Substitutions in a minibinder against an SCP2 domain-containing protein

The target is an SCP2 domain-containing protein from Betaproteobacteria.

Target sequence: MRTDESTWRQVLAAMPAGDVEVSEALAVAFVGSDDFKAKSGSAWLWWPGGPGRPARRCDWNGFFPADWGMLMVMSEAALETVCAEGDSCMAGLVRRGKIMPFLLQQRDALEAAGILDFIEALELATPKH

Starting binder sequence: MLKLIINQATELYLFVKDYAMEYFDKESAKEALKSFKKYMEKFKKAFENGESNDVLQEIFSDAAVSFIDINRKVQAKQ

Folding the sequences together gives this model.
């Protein structure tokens, strides 16, 4: 993923997340679609429930660590759009299939991990009932 | 670890189902769910056969890639 780290941190800091730090924070992982298909590359990790809502890049080897709660697979164009326009475009990109979100934990675990507000902000089908 | 991966596969299926029902046309949603169910059967068999965690995660990842590819085809039609 070519995206500048400081830009990602700014975008993620503005994301709708709960104000409460949680003891078992889980990551939202952002992976480019080419890297995802290759099962190798970069992942940008964000912990909305962690202290200071940290974000960092890591090398990705194709496997899902136990502290990943959610996966966002993004086309290169979607990555560029989010970096340029910020978080407000994400729900539209999900609706158009340019970002594919995958839940890696059960809903109650995601709620406990501080991710549910983020899921709801993307207008995902899970809140539909 | 294996308990966690089973939970992940279940949640992935439910999420894929809700997403396809919300955003896909009826025929594409049926195709996507049919394809995803085949991967979940493969996952279940691998789990019952005692395959490693790496094998189970590979099947999970292949299921996700298949869904992404179907979604791209749906978006190209619209």
């Amino acid at each position: 993923m070519r995206t500048d780290e400081s830009t990602w941190r700014q975008v993620l800091a503005a994301m709708p997340a709960g104000d409460v730090e949680v003891s078992e924070a889980l990551a939202v992982a952002f992976v480019g679609s080419d890297d995802f298909k290759a099962k190798s590359g970069s992942a940008w990790l964000w912990w909305p429930g962690g202290p200071g809502r940290p974000a960092r890049r890591c090398d990705w080897n194709g496997f899902f660590p136990a502290d990943w709660g959610m996966l966002m697979v993004m086309s290169e164009a979607a990555l560029e759009t989010v970096c340029a326009e910020g978080d407000s475009c994400m729900a539209g990109l999900v609706r158009r299939g340019k970002i594919m979100p995958f839940l890696l934990q059960q809903r109650d675990a995601l709620e406990a991990a501080g991710i549910l507000d983020f899921i709801e902000a993307l207008e995902l089908a899970t809140p539909k009932h | 670890m294996l308990k966690l991966i089973i939970n992940q596969a279940t949640e992935l299926y439910l999420f894929v189902k809700d997403y396809a029902m919300e955003y896909f046309d009826k025929e594409s949603a049926k195709e996507a769910l049919k394809s995803f169910k085949k991967y979940m059967e493969k996952f279940k068999k691998a789990f019952e056969n005692g395959e490693s965690n790496d094998v189970l995660q590979e099947i999970f990842s292949d299921a996700a890639v298949s869904f992404i590819d179907i979604n791209r085809k749906v978006q190209a039609k619209q």

All structures and effects on binding described here come from computed models of the complex, not from measurement.

1. The first variant, Q75->Y in binder helix 3, gives a predicted loss against the starting sequence, which remains the working design. A flexible amide becomes a bulky aromatic near the binder's C terminus. Neither version is placed on the target with confidence, so contacts cannot explain the loss.

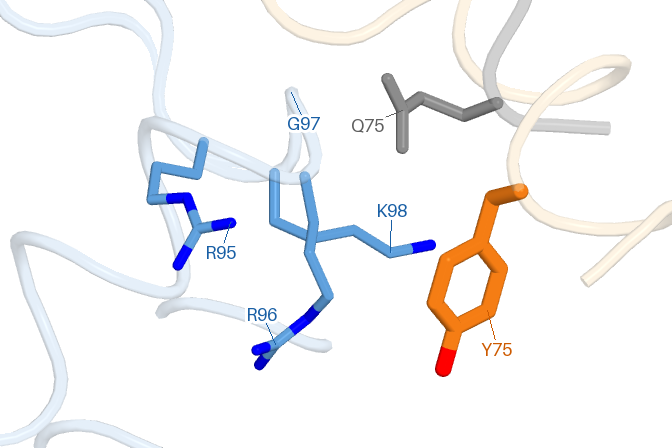
Q75->Y with target R95, R96, G97 and K98, showing the old side chain in gray, the new one in orange and target residues in blue. Here and below, any dashes link polar atoms that lie close in one sampled model; only those that persist from model to model count as bonds in the text.

2. D18->L in helix 1 leaves predicted binding about the same and is not kept. Trading a negative charge for a hydrophobic side chain still leaves the binder without a well-defined position on the target.

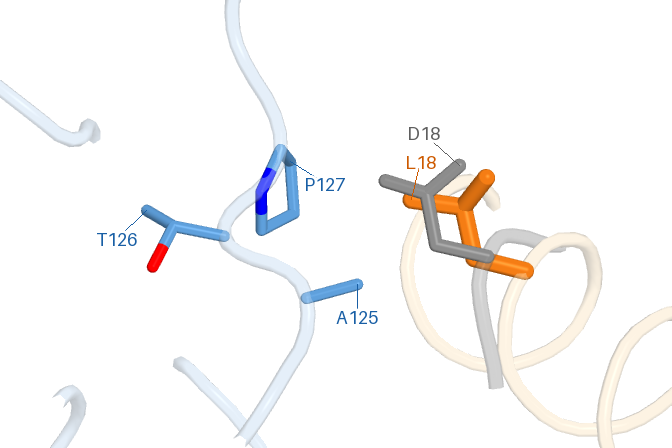
D18->L with target A125, T126 and P127.

3. With D62->E in helix 3, the result is a predicted loss. Glutamate keeps the charge and extends it by one methylene, but the docking is too uncertain, before and after, to show why this matters. The binder keeps D62.

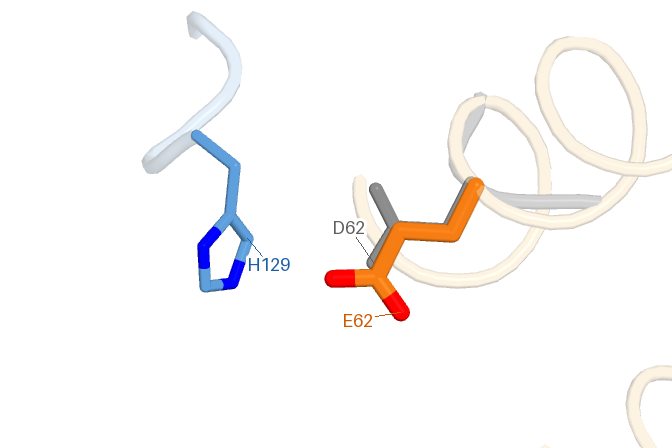
D62->E with target H129, the old binder superimposed on the new pose.

4. Combining F15->Y in helix 1 with D69->E and N71->H in helix 3 produces a predicted loss, and none is carried forward. The substitutions add a hydroxyl, lengthen an acid and replace an amide with an imidazole. No reliable complex emerges, and their effects cannot be separated.

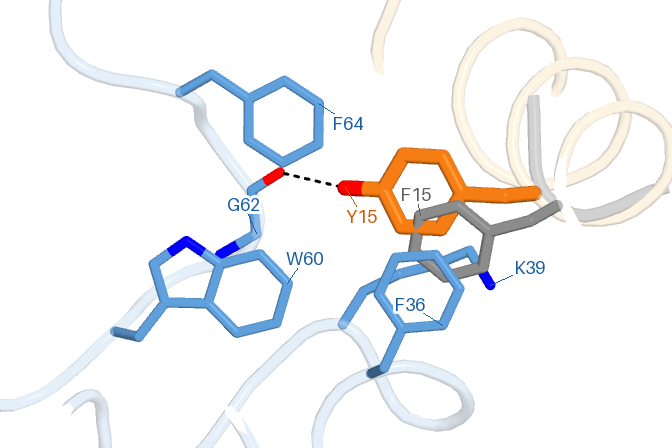
F15->Y with target F36, K39, W60, G62 and F64, the old binder superimposed on the new pose.

5. D62->A returns a predicted loss, so the starting sequence is still the working design. Removing the carboxylate and extending it have now both fared worse than keeping aspartate. With the binder's placement unresolved, this preference cannot be tied to a contact.

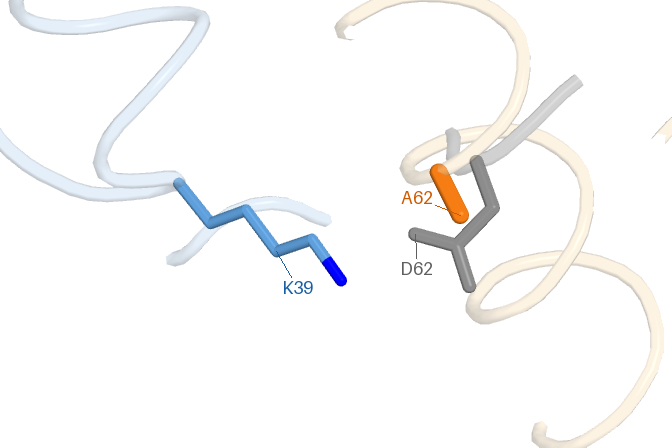
D62->A with target K39.

6. The helix 1 substitutions L4->E, E11->A and Y23->R together bring a large predicted gain, and this variant becomes the working design. The binder now adopts a well-defined position. Its E4 lies against target A66, A11 fits against target L104 and Q105, and R23 donates a hydrogen bond to the backbone of target E123. A plausible reading is that alanine lets the helix approach a surface where glutamate was too large and too polar, while arginine offers a long, flexible donor for a backbone carbonyl. Because the three arrive together, the gain belongs to the set.

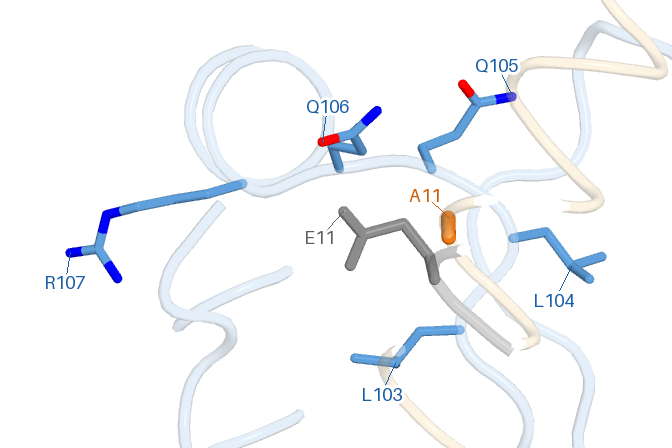
E11->A with target L103, L104, Q105, Q106 and R107.

7. A64->G in helix 3 causes a large predicted loss and is discarded. The alanine methyl rests against target F36 and F102, whereas glycine only grazes them. A new hydrogen bond from binder S61 to the backbone of target G62 does not compensate. Glycine probably leaves a gap beside the two rings, and its flexibility may also weaken the helix.

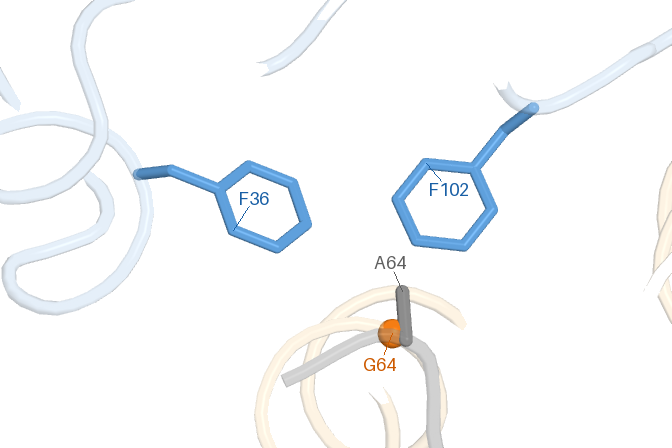
A64->G with target F36 and F102.

8. F15->Y, now made alone, results in a large predicted loss, and F15 stays. Phenylalanine lies along the target strand formed by M100, P101, F102 and L103. Tyrosine keeps most of this packing and adds a hydrogen bond to the backbone of target P101, but no longer contacts target M100. The lost packing and the cost of taking a hydroxyl out of water may outweigh the new bond on so nonpolar a surface.

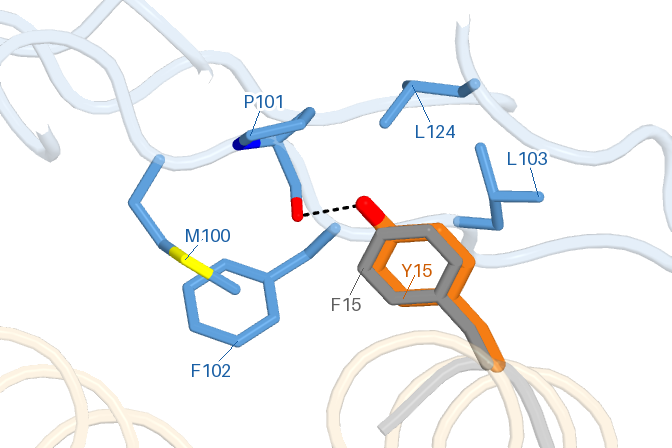
F15->Y with target M100, P101, F102, L103 and L124.

9. The variant carrying E4->L and Y19->A in helix 1 and F60->Y in helix 3 shows a large predicted loss and is dropped. In the working design, E4 touches target A66, Y19 covers target M100, P101 and L124, and F60 meets target F64. The variant no longer docks reliably. Removing the broad ring of Y19 is a possible cause, but the return to leucine at position 4 and the added hydroxyl at position 60 could also contribute.

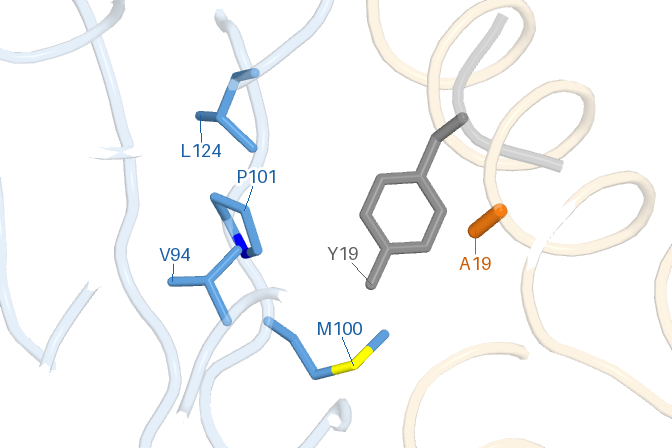
Y19->A with target V94, M100, P101 and L124.

10. Y19->E is enough by itself for a large predicted loss, so tyrosine is retained. Its ring lies on the nonpolar patch of target M100, P101 and L124, and with glutamate in its place the whole binding arrangement becomes uncertain. The patch likely needs a broad hydrophobic partner and offers little to stabilize a carboxylate.

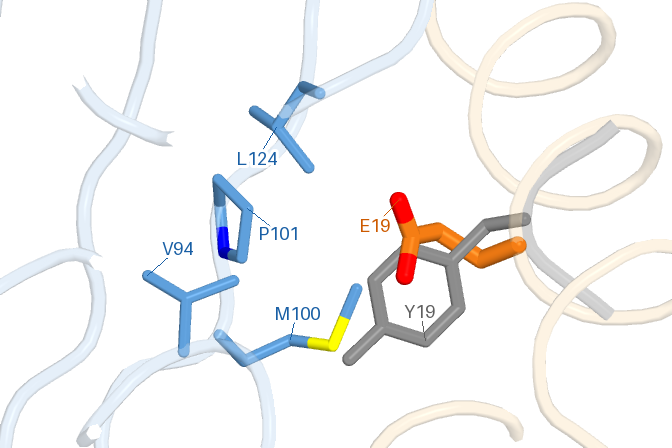
Y19->E with target V94, M100, P101 and L124, the variant superimposed on the earlier design's pose.

11. For F67->V in helix 3, the predicted loss is large, and the working design is unchanged. Binder F67 contacts target M100 and F102, and the valine variant has no dependable placement. Valine is also hydrophobic, but it is probably too short to reach both residues, and its branching near the backbone is less favorable in a helix.

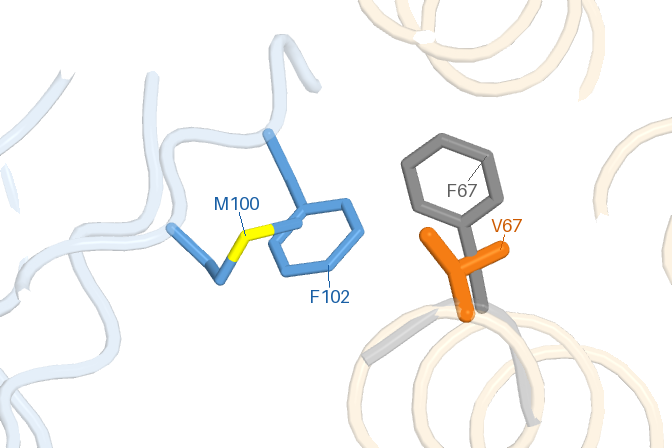
F67->V with target M100 and F102.

12. Together, V16->F and R23->Q in helix 1 and E58->I in helix 3 lead to a large predicted loss and are not adopted. Beforehand, V16 sits against target F102, R23 bonds to the backbone of target E123, and E58 only brushes target K39. Afterwards the complex is poorly defined. Phenylalanine may crowd target F102, glutamine may fall short of the backbone, and isoleucine removes a negative charge near a lysine, but this variant does not distinguish among these possibilities.

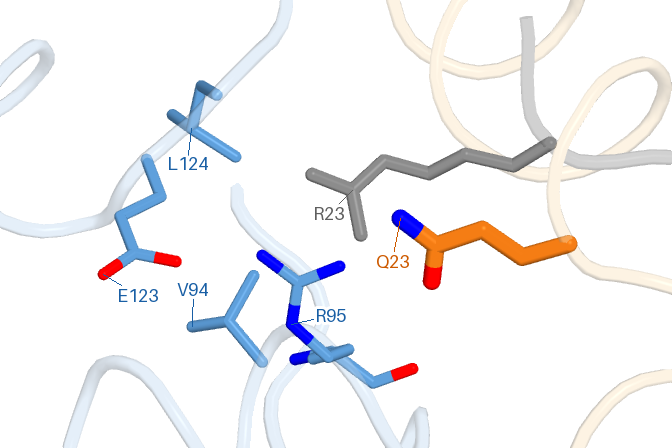
R23->Q with target V94, R95, E123 and L124.

13. Q8->E in helix 1, with A64->L and I68->L in helix 3, gives a large predicted loss, and all three are set aside. In the working design, Q8 forms hydrogen bonds to the backbone of target P65 and W68 and touches target L104. A64 meets target F36 and F102, while I68 contacts those rings along with target V73 and M100. The variant cannot be positioned with confidence. Glutamate lacks the amide's hydrogen bond donor, leucine may overfill the space at position 64, and altered branching may fit poorly at position 68. Any of these could account for the loss.

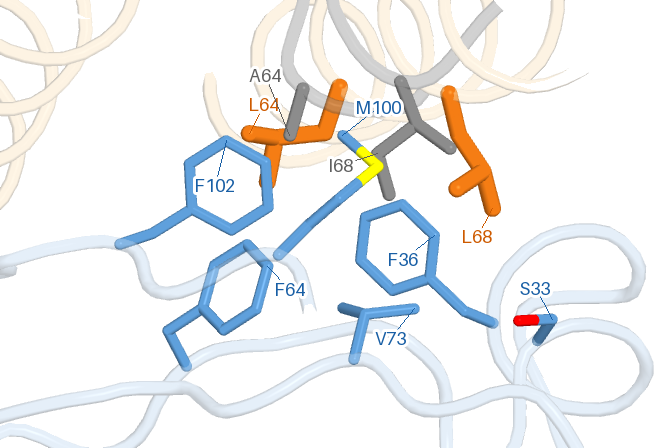
I68->L and A64->L with target S33, F36, F64, V73, M100 and F102.

14. L12->Q in helix 1 incurs a large predicted loss and is rejected. Both side chains contact target F102, but the surrounding interface changes. Binder N7, F15 and R23 pick up contacts with target Q106, L124 and R95, respectively. Meanwhile, binder E4 leaves target A66, and Q8 loses its hydrogen bonds to the backbone of target P65 and W68. A polar amide is probably a poorer partner for the aromatic ring and may shift the helix away from this target loop.

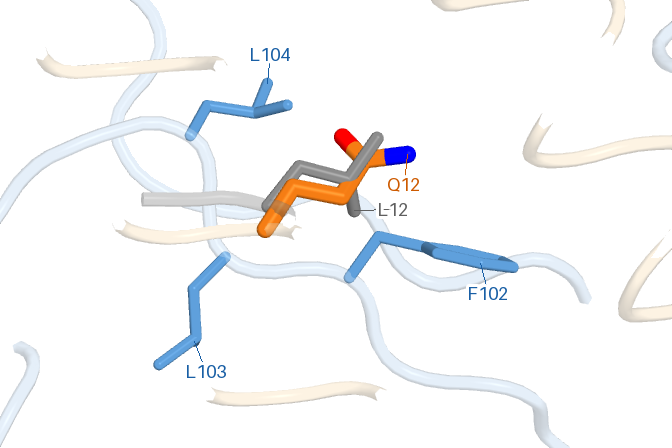
L12->Q with target F102, L103 and L104.

15. I68->Y in helix 3 yields a predicted gain and enters the working design. Tyrosine preserves the contacts with target F36, V73 and M100, gives up target F102 and reaches target K37. Elsewhere, binder L14 and D18 now meet target P127, and A64 adds target F64. The site appears to suit a longer aromatic residue that can span the hydrophobic patch and its more polar edge. The added contacts on both helices suggest that a small adjustment of the whole binder also helps.

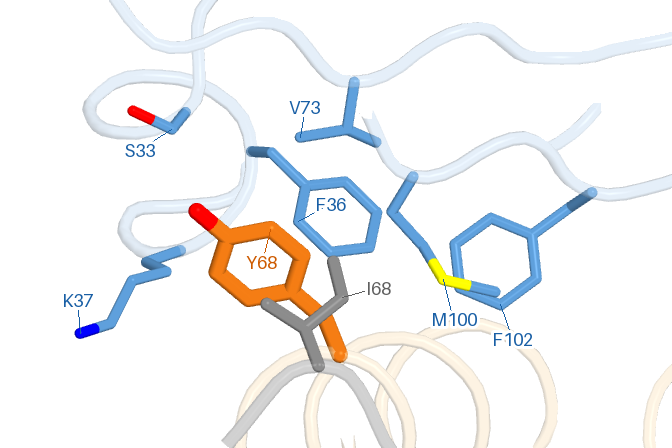
I68->Y with target S33, F36, K37, V73, M100 and F102.

16. E31->K in helix 2 makes no appreciable difference to predicted binding and is not carried forward. Neither residue has a persistent contact with the target, which is consistent with the charge reversal being tolerated. Binder L12 gains a contact with target L104, without evident benefit.

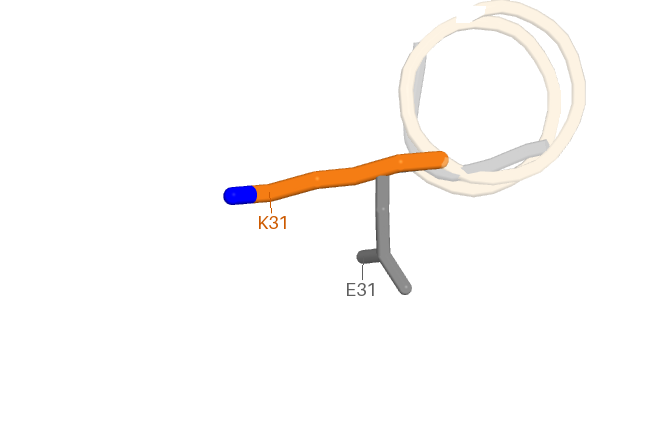
E31->K, with no target residue near enough to be drawn.

The best design overall is variant 15, which carries L4->E, E11->A, Y23->R and I68->Y. It shows a large predicted gain over the starting binder, and its interface is modelled with confidence.

Final binder sequence: MLKEIINQATALYLFVKDYAMERFDKESAKEALKSFKKYMEKFKKAFENGESNDVLQEIFSDAAVSFYDINRKVQAKQ

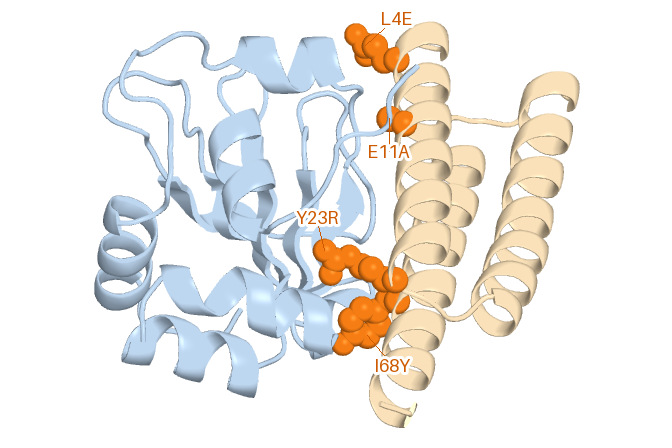
The final complex, with the target in pale blue, the binder in pale orange and side chains that differ from the start as orange spheres.

The predictions favor a binder whose helices 1 and 3 cover the target strand from M100 to L103 and the nearby target residues F36, F64, V73 and L124. Single substitutions give the clearest guidance, supporting leucine at binder position 12, phenylalanine at 15 and 67, tyrosine at 19 and 68, and alanine at 64. The combination of E4, a small A11 and a long, hydrogen-bonding R23 is also favored, although their separate contributions are unknown.

Around this core, the final model places polar side chains where they find partners. Binder Q8 bonds to the target backbone at P65 and W68, Q57 at F64 and R72 at G97. Binder D62 and D69 form salt bridges with target K39 and K37, respectively. None of these binder positions was varied alone in a confidently docked design, so their importance is less certain.

The predictions disfavor charge or added polarity at binder positions 12, 15 and 19, even where a new hydrogen bond forms, and they disfavor smaller side chains at 64 and 67. They favor keeping the hydrophobic core closely filled, with a larger aromatic residue at position 68 reaching its edge.